# Minibinder mutations against a DUF3231 domain-containing protein

A tyrosine stands out on the helical face of our target, a DUF3231 domain-containing protein from Bacillaceae. It is the only aromatic residue those helices contribute to a site rich in aliphatic and charged side chains. Our binder is a 91-residue minibinder. Every structure here is generated by a model, and every effect on binding is computed from those structures rather than measured.

Target sequence: MYSNLVTNVRTALAYTVQAIRYADSALILFLEMSAFPLPPNPIKVQFYQDVVDNLTEAYLAMKALPFDTHFPSDPVFPNAPIVPQSQDNQHLIQLSDNRISLALDKTEDTINYLDQAILLSGKNDRLNGQLFFIKLSLEAARDALVSGLNEPDFDNH

Starting binder: RKFKEFPLVDDVRIGMIIWVDEEGKNAAIAVVLIIGDEVRSAKVEFVNRKDKEEVDEALEDIAEKLEKRKEINGVDVDKEELLEKLRENFR

Structure prediction before any mutation:
Amino acid sequence: MYSNLVTNVRTALAYTVQAIRYADSALILFLEMSAFPLPPNPIKVQFYQDVVDNLTEAYLAMKALPFDTHFPSDPVFPNAPIVPQSQDNQHLIQLSDNRISLALDKTEDTINYLDQAILLSGKNDRLNGQLFFIKLSLEAARDALVSGLNEPDFDNH
Amino acid sequence: RKFKEFPLVDDVRIGMIIWVDEEGKNAAIAVVLIIGDEVRSAKVEFVNRKDKEEVDEALEDIAEKLEKRKEINGVDVDKEELLEKLRENFR
Repeated sequence: MYSNLVTNVRTALAYTVQAIRYADSALILFLEMSAFPLPPNPIKVQFYQDVVDNLTEAYLAMKALPFDTHFPSDPVFPNAPIVPQSQDNQHLIQLSDNRISLALDKTEDTINYLDQAILLSGKNDRLNGQLFFIKLSLEAARDALVSGLNEPDFDNH
Repeated sequence: RKFKEFPLVDDVRIGMIIWVDEEGKNAAIAVVLIIGDEVRSAKVEFVNRKDKEEVDEALEDIAEKLEKRKEINGVDVDKEELLEKLRENFR
């Protein structure tokens, strides 16, 4: 019935999960840098937390749609141990930045698939409205990802 | 910075990471859910560590947000069970 529409939503959901996992990993790596004498920038941490929160709301809203949005349960999770054994803080910064960039890529991909789903929803006003609200959460997450990347790593006074 | 790790259920472990400023007042509390050597989910709250009510509300929000992600992370987390463990291990 909704072959192309449902496929776009399933793909968006899968990419949202990947984005969440990349963002969680990046946040943990970034917080581990606080073993430095310099404290991490709390504004940057808050942006990254906003990313995960907005992506999670988008995920839950996609799961609430009136069709089967089945998604593979075991996507590849980035290597991000809680207690890194590395003493190289520059390496931790690079890993965190890389994870956030991957989360941004996946979030942008998700928005593109959701735009296709919105187009395909046609005149179904309820479904169109649901998809649009999901897009708003994804756009908030995208904006938070960009803002977080632009924040300094440390709160230097 | 302090790190505590303790069991939740089955093969799921909780990591609690606490950063405090030099005065010991302002803190960031990060909670992570772990299976094996992989972090599956994380939530951070910023609190006045000296304000017990603010800390308790932050722990509750952390537990709620991590429960909301259980299907995403493949970790079947119960908010109340997680919150109880967080309260027991936060000092």

In the starting complex, binder residues Val32, Val39 and Ala42 gather around target Ile28, while binder Val44 and Phe46 cover target Val45. A binder helix adds salt bridges and sets its Ile72 against the target's tyrosine, Tyr59. At each step, a script mutates the best binder so far, which we call the parent sequence, and we compare the two.

## Step 1: p.Ile34Asn

Binder Ile34, on strand 3, only grazes target Ile82. With p.Ile34Asn present, the binder's hold is predicted to stay about the same. The asparagine finds no lasting partner, although binder Trp19 now meets target Pro39 and binder Glu71 pairs with target Lys63. Position 34 seems peripheral enough to accept a polar group. We keep the parent sequence.

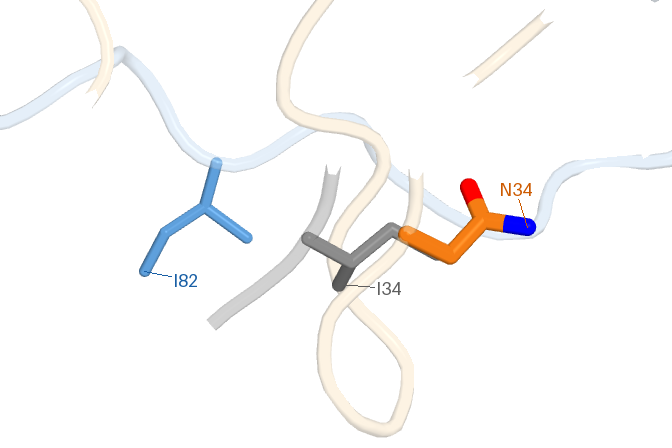
The p.Ile34Asn mutation near target Ile82, with the old side chain in gray, the new one in orange and the target in blue. Here and below, any dashes link polar atoms that lie close in one sampled model; only those that persist from model to model count as bonds in the text.

## Step 2: p.Glu38Met

On strand 4, binder Glu38 rests against target Phe77. The model's verdict on p.Glu38Met is essentially unaltered binding. Methionine merely brushes target Ala80 and Pro81, suggesting that this loop offers it no pocket to fill. The mutation is not retained.

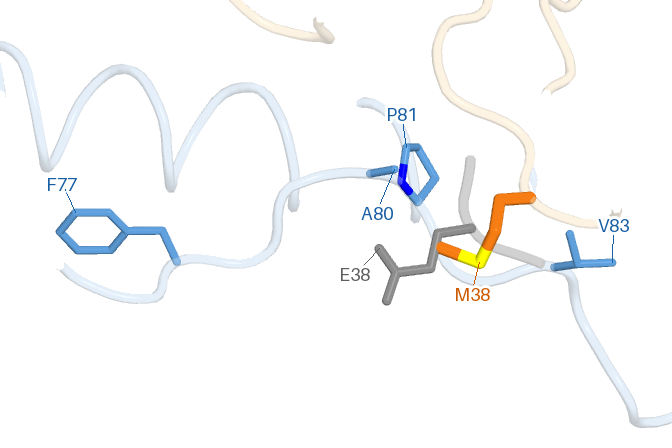
The p.Glu38Met mutation with target Phe77, Ala80, Pro81 and Val83.

## Step 3: p.Glu71Val

Glu71, in the binder's helix, lightly contacts target Tyr59 and Lys63. The p.Glu71Val form is expected to grip the target less tightly. The model cannot place this variant reliably, so contacts offer no explanation. Valine does remove a negative charge near the target lysine, and its branched shape suits helices poorly; either could matter. Glu71 stays.

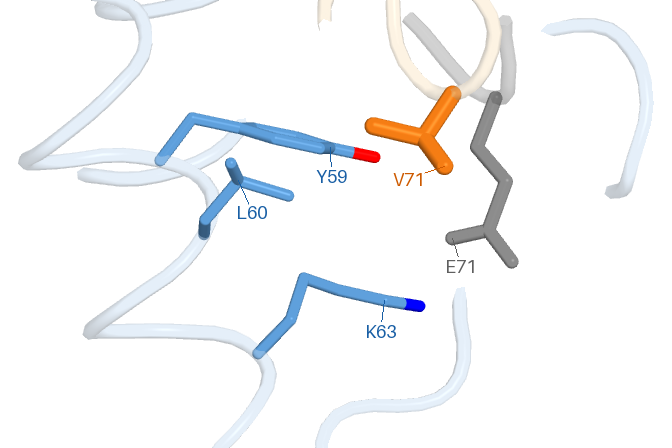
The p.Glu71Val mutation with target Tyr59, Leu60 and Lys63.

## Step 4: p.Val44Leu

Binder Val44, on strand 5, lies against target Leu27 and Val45 and makes a backbone hydrogen bond to target Gln49. With p.Val44Leu in place, the predicted hold scarcely changes. Leucine keeps that bond and trades target Leu27 for Leu31. Elsewhere, binder Ser41 hydrogen-bonds to target Asp24, and binder Glu71 pairs with target Lys63. The hydrophobic patch apparently accepts either side chain, and we continue with valine.

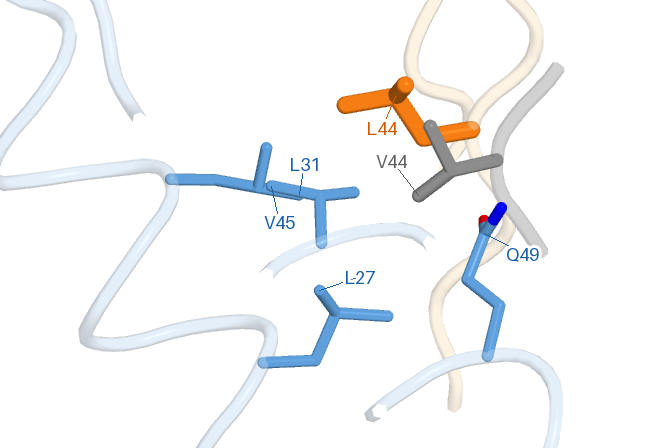
The p.Val44Leu mutation among target Leu27, Leu31, Val45 and Gln49.

## Step 5: p.Ala30Asp

Binder Ala30, on strand 3, just reaches target Leu31. For p.Ala30Asp, the model reports severely impaired binding. No trustworthy arrangement of the complex emerges. A plausible cause is the cost of stripping water from a carboxylate in hydrophobic surroundings, whether at the interface or within the binder's own fold. Alanine remains.

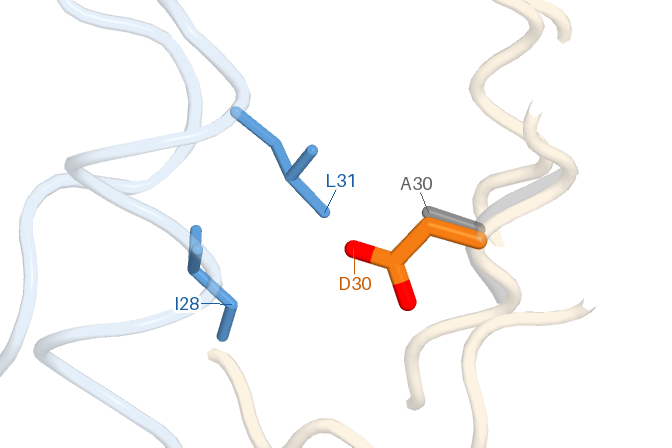
The p.Ala30Asp mutation with target Ile28 and Leu31.

## Step 6: p.Lys68Glu

From the binder's helix, Lys68 forms a salt bridge with target Glu57 and leans on target Leu60. The p.Lys68Glu form is predicted to grip about as tightly as the parent sequence. Glutamate loses the bridge but keeps the leucine contact. Perhaps water screens this charge pair, leaving it worth little. We retain lysine.

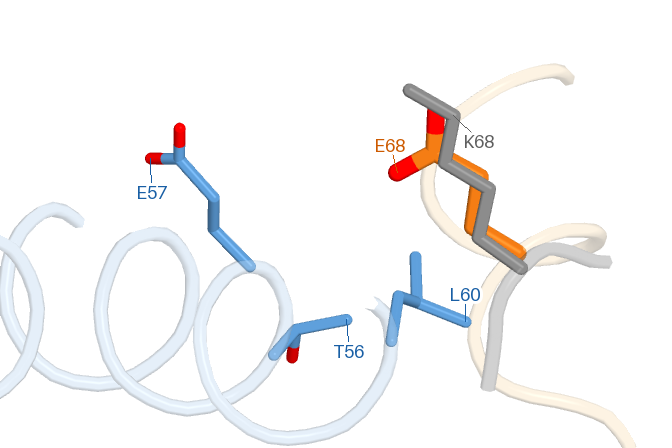
The p.Lys68Glu mutation beside target Thr56, Glu57 and Leu60.

## Step 7: p.Trp19Ser

Binder Trp19, on strand 2, covers target Leu31 and Ser34. Given p.Trp19Ser, the binder is expected to hold on much as before. Serine touches target Phe36 instead. Since so large a ring can go without a clear predicted penalty, it is probably not an anchor. The parent sequence stands.

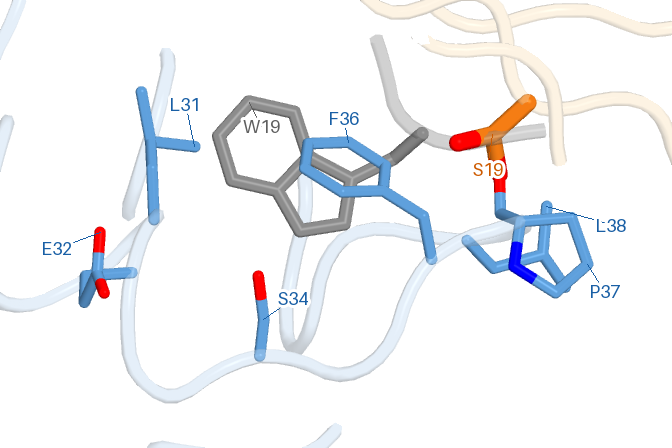
The p.Trp19Ser mutation near target Leu31, Ser34 and Phe36.

## Step 8: p.Trp19Tyr and p.Ile72Trp

Two binder residues change together: Trp19, which touches target Leu31 and Ser34, and helical Ile72, which touches target Ile20 and Tyr59 and has a backbone hydrogen bond to target Arg21. The model returns roughly unchanged binding for the pair.

The new tyrosine has no stable contact. The new tryptophan spreads across target Ile20, Asp24, Thr56, Tyr59 and Phe77, hydrogen-bonding to Thr56 in place of Arg21, while binder Val44 leaves target Leu27. Gains and losses may cancel, but we cannot separate them. Neither mutation is kept.

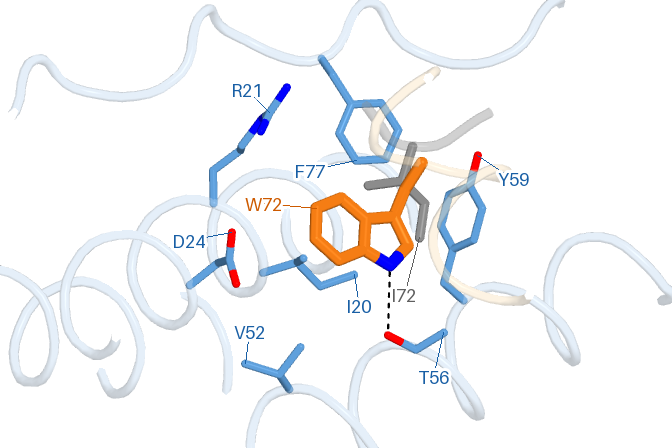
The p.Ile72Trp mutation among target Ile20, Arg21, Asp24, Thr56, Tyr59 and Phe77.

## Step 9: p.Phe3Met

Binder Phe3, on strand 1, has no consistent contact with the target. The p.Phe3Met form grips about equally well in the model. Methionine skims target Glu32 and Ile82, probably too lightly to matter, and binder Lys68 loses its bridge to target Glu57. The parent sequence is unchanged.

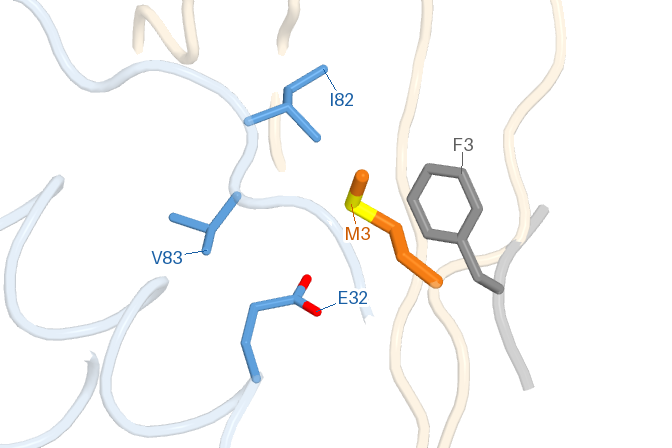
The p.Phe3Met mutation near target Glu32, Ile82 and Val83.

## Step 10: p.Ala42Pro

Binder Ala42 sits in the loop between strands 4 and 5, against target Ile28. With p.Ala42Pro present, the hold is predicted to tighten greatly.

Proline nestles against target Asp24, Leu27 and Ile28, and the binder shifts on the target. Binder Arg1 gains a hydrogen bond to the backbone of target Ser34. Binder Arg69 gains one to target Thr56 while releasing target Val52 and Asp53. Binder Val44 leaves target Leu27, and binder Arg40 approaches the like charge of target Arg21.

Proline's ring restricts the backbone and offers a compact nonpolar surface, so it probably both steadies the loop and fits the target helix. This variant becomes the parent sequence.

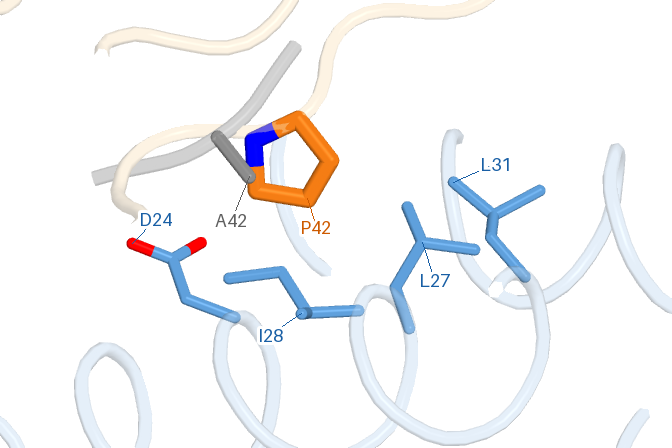
The p.Ala42Pro mutation with target Asp24, Leu27, Ile28 and Leu31.

## Step 11: p.Arg69Asn

Arg69, in the binder's helix, now forms a salt bridge with target Asp24 and both touches and hydrogen-bonds to target Thr56. The model's result for p.Arg69Asn is improved binding. Asparagine keeps only the hydrogen bond. Binder Arg1 and Trp19 also lose contacts with target Ser34, as does binder Ile72 with target Phe77.

These losses do not explain the gain, though a long, charged arginine may be costly to accommodate here. We carry the mutation forward.

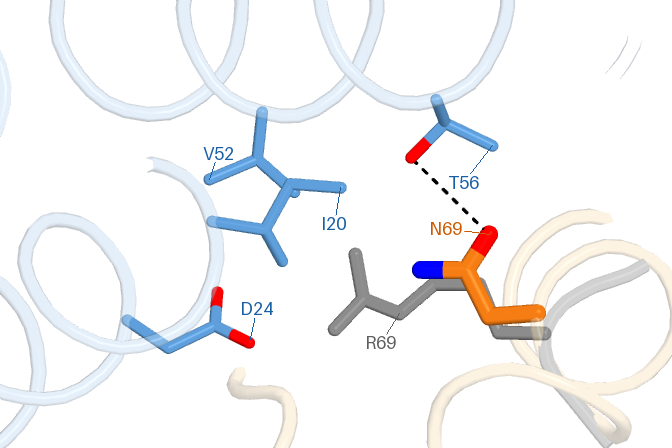
The p.Arg69Asn mutation among target Ile20, Asp24, Val52 and Thr56.

## Step 12: p.Pro42Ala and p.Ile72Leu

Binder Pro42 contacts target Asp24, Leu27 and Ile28, while binder Ile72 contacts target Ile20, Arg21 and Tyr59. The doubly mutated form is expected to grip far less tightly.

Alanine still touches target Leu27 and Ile28 and makes a backbone hydrogen bond to Asp24. Leucine preserves isoleucine's contacts and adds target Val17, while binder Asn69 loses its bond to target Thr56. Step 10 makes removal of proline the likelier cause, although the leucine is not tested alone. We discard both mutations.

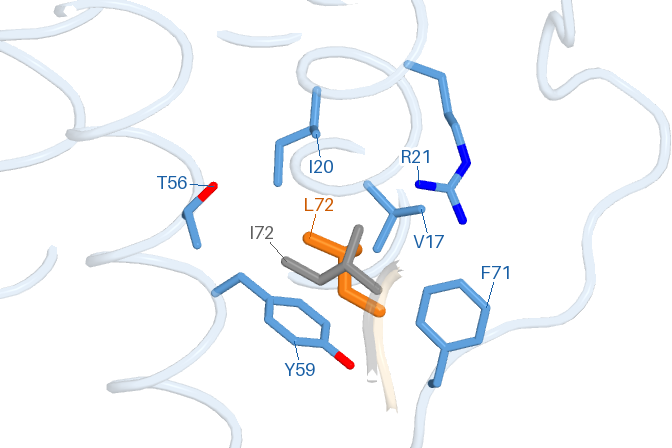
The p.Ile72Leu mutation among target Val17, Ile20, Arg21 and Tyr59.

## Step 13: p.Phe3Tyr

Binder Phe3 still lacks a regular partner on the target. With p.Phe3Tyr, the computed hold stays roughly level. Tyrosine likewise makes no lasting contact, as we might expect outside the interface. Binder Asp37 meets target Ile82, and binder Ile72 meets target Thr56, which loses its hydrogen bond to binder Asn69. Phenylalanine stays.

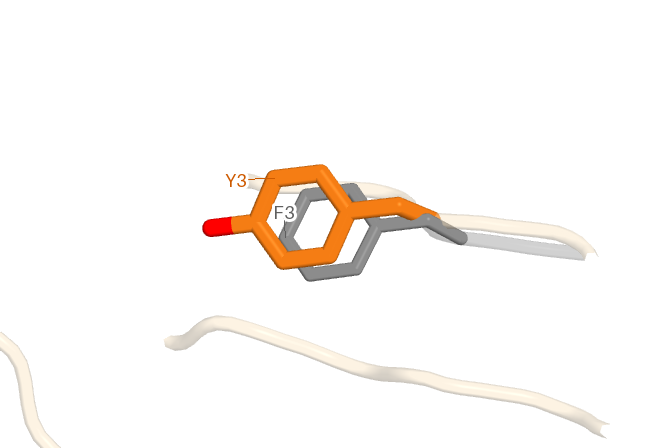
The p.Phe3Tyr mutation, with no target residue near enough to draw.

## Step 14: p.Pro42Ser

The binder's loop proline lies against target Asp24, Leu27 and Ile28. For p.Pro42Ser, the model predicts greatly impaired binding. Serine hydrogen-bonds to target Asp24 through both backbone and side chain, but the nonpolar packing disappears and the binder shifts. Binder Trp19 reaches target Pro40, while binder Val44 and Asn69 release target Leu31 and Thr56, respectively. Hydrogen bonds apparently cannot replace the ring's shape and rigidity. We keep proline.

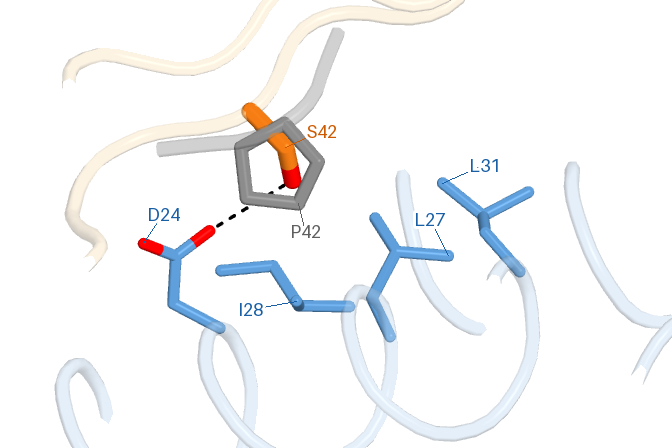
The p.Pro42Ser mutation with target Asp24, Leu27, Ile28 and Leu31.

## Step 15: p.Pro42Gln

Here glutamine replaces the same binder proline, facing target Asp24, Leu27 and Ile28. The p.Pro42Gln form is predicted to grip much more weakly. Its placement is too uncertain for us to read contacts. Alanine, serine and glutamine differ in size and polarity, yet all fall far behind, which suggests that the ring itself matters. The parent sequence stands.

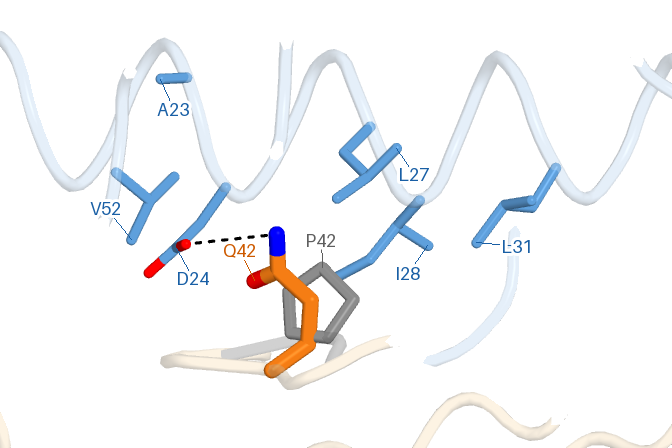
The p.Pro42Gln mutation with target Ala23, Asp24, Leu27, Ile28, Leu31 and Val52.

## Step 16: p.Ile34Met and p.Asn69Gln

Binder Ile34, on strand 3, has no persistent target contact, and helical binder Asn69 hydrogen-bonds to target Thr56. Provided both mutations are present, the hold is expected to tighten.

Methionine also lacks a steady partner, whereas glutamine keeps the bond and adds packing against the threonine. Binder Trp19 now touches and hydrogen-bonds to target Ser34, and binder Ile72 leaves target Ile20. Glutamine's extra methylene may improve its reach, or methionine may act through the binder's fold; this step cannot assign the credit. Both enter the parent sequence.

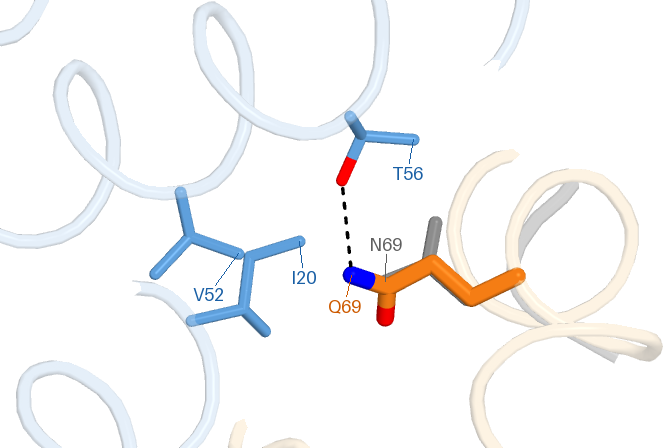
The p.Asn69Gln mutation beside target Ile20, Val52 and Thr56.

## Step 17: p.Lys43Arg

On strand 5, binder Lys43 makes only glancing contact with target Gln49 and Val52. The model finds binding little altered by p.Lys43Arg. Arginine lies along target Gln49 and forms a salt bridge with target Asp53, and binder Asn73 hydrogen-bonds to target Arg21. Losses may offset these gains: binder Trp19 leaves target Ser34, and binder Val44 loses its packing against target Gln49. Lysine remains.

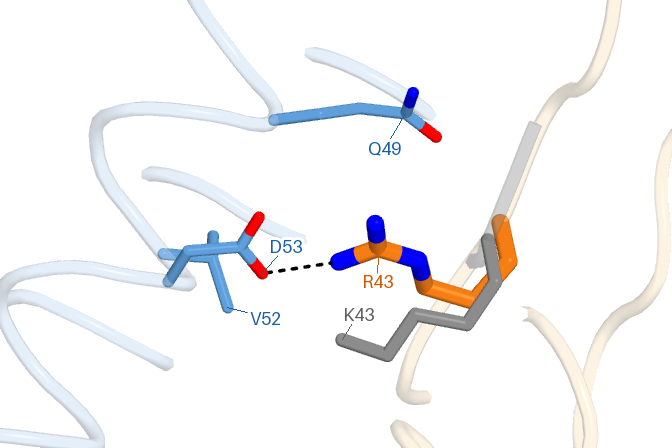
The p.Lys43Arg mutation beside target Gln49, Val52 and Asp53.

## Step 18: p.Lys43Leu

Leucine now replaces binder Lys43, at the fringe of target Gln49 and Val52. The p.Lys43Leu form is predicted to grip less tightly. Leucine hardly reaches target Gln49. Binder Val44, Lys65 and Gln69 lose packing against target Gln49, Asp53 and Thr56, respectively, although binder Arg40 and Ile72 gain it against target Arg21 and Ile20. Since lysine and arginine perform alike, a long, positive side chain near target Asp53 probably helps seat the binder. The mutation is dropped.

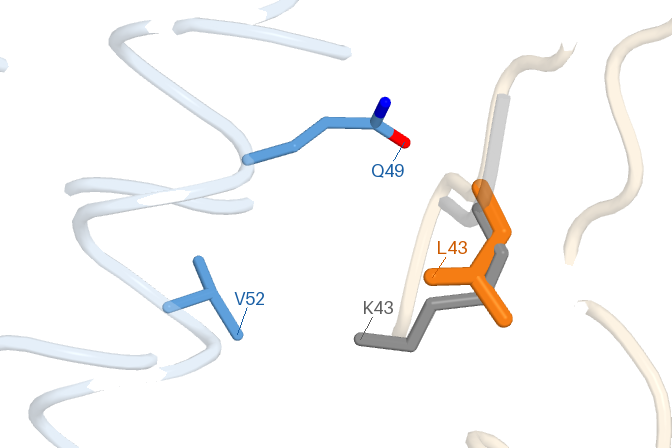
The p.Lys43Leu mutation beside target Gln49 and Val52.

## The resulting design

The best design comes from step 16 and carries p.Ile34Met, p.Ala42Pro and p.Arg69Gln relative to the start. Its predicted binding is far better than the starting binder's, and its interface is modelled with confidence.

Final binder: RKFKEFPLVDDVRIGMIIWVDEEGKNAAIAVVLMIGDEVRSPKVEFVNRKDKEEVDEALEDIAEKLEKQKEINGVDVDKEELLEKLRENFR

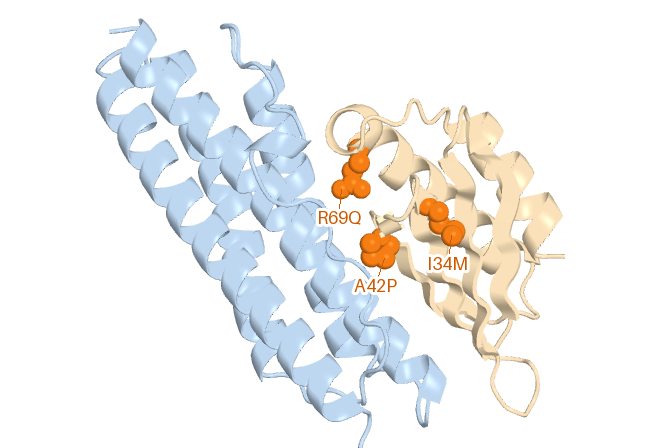
The whole final complex, with the target in pale blue, the binder in pale orange and the side chains that differ from the start as orange spheres.

## What this target wants from a binder

Above all, the predictions favor proline at binder position 42, against target Asp24, Leu27 and Ile28. Hydrophobic binder residues flank it: Val39 on target Ile28, and Val44 and Phe46 on target Val45. Leucine also serves at binder position 44, preserving the backbone hydrogen bond to target Gln49.

Along the binder's helix, the predictions favor a neutral amide at position 69 facing target Thr56, with glutamine ranking best when accompanied by binder Met34. They also support glutamate at position 71, near target Tyr59 and Lys63, and every residue tried at position 72 sets a hydrophobic side chain against that tyrosine. Binder position 43 suits lysine or arginine, and position 30 suits alanine.

The predictions argue against replacing the binder's Pro42, or introducing aspartate at 30, leucine at 43 or valine at 71. Binder positions 3, 19, 38 and 68 tolerate the mutations tried. On this surface, an added hydrogen bond or salt bridge does not by itself improve predicted binding, and the fit of the loop appears to matter more.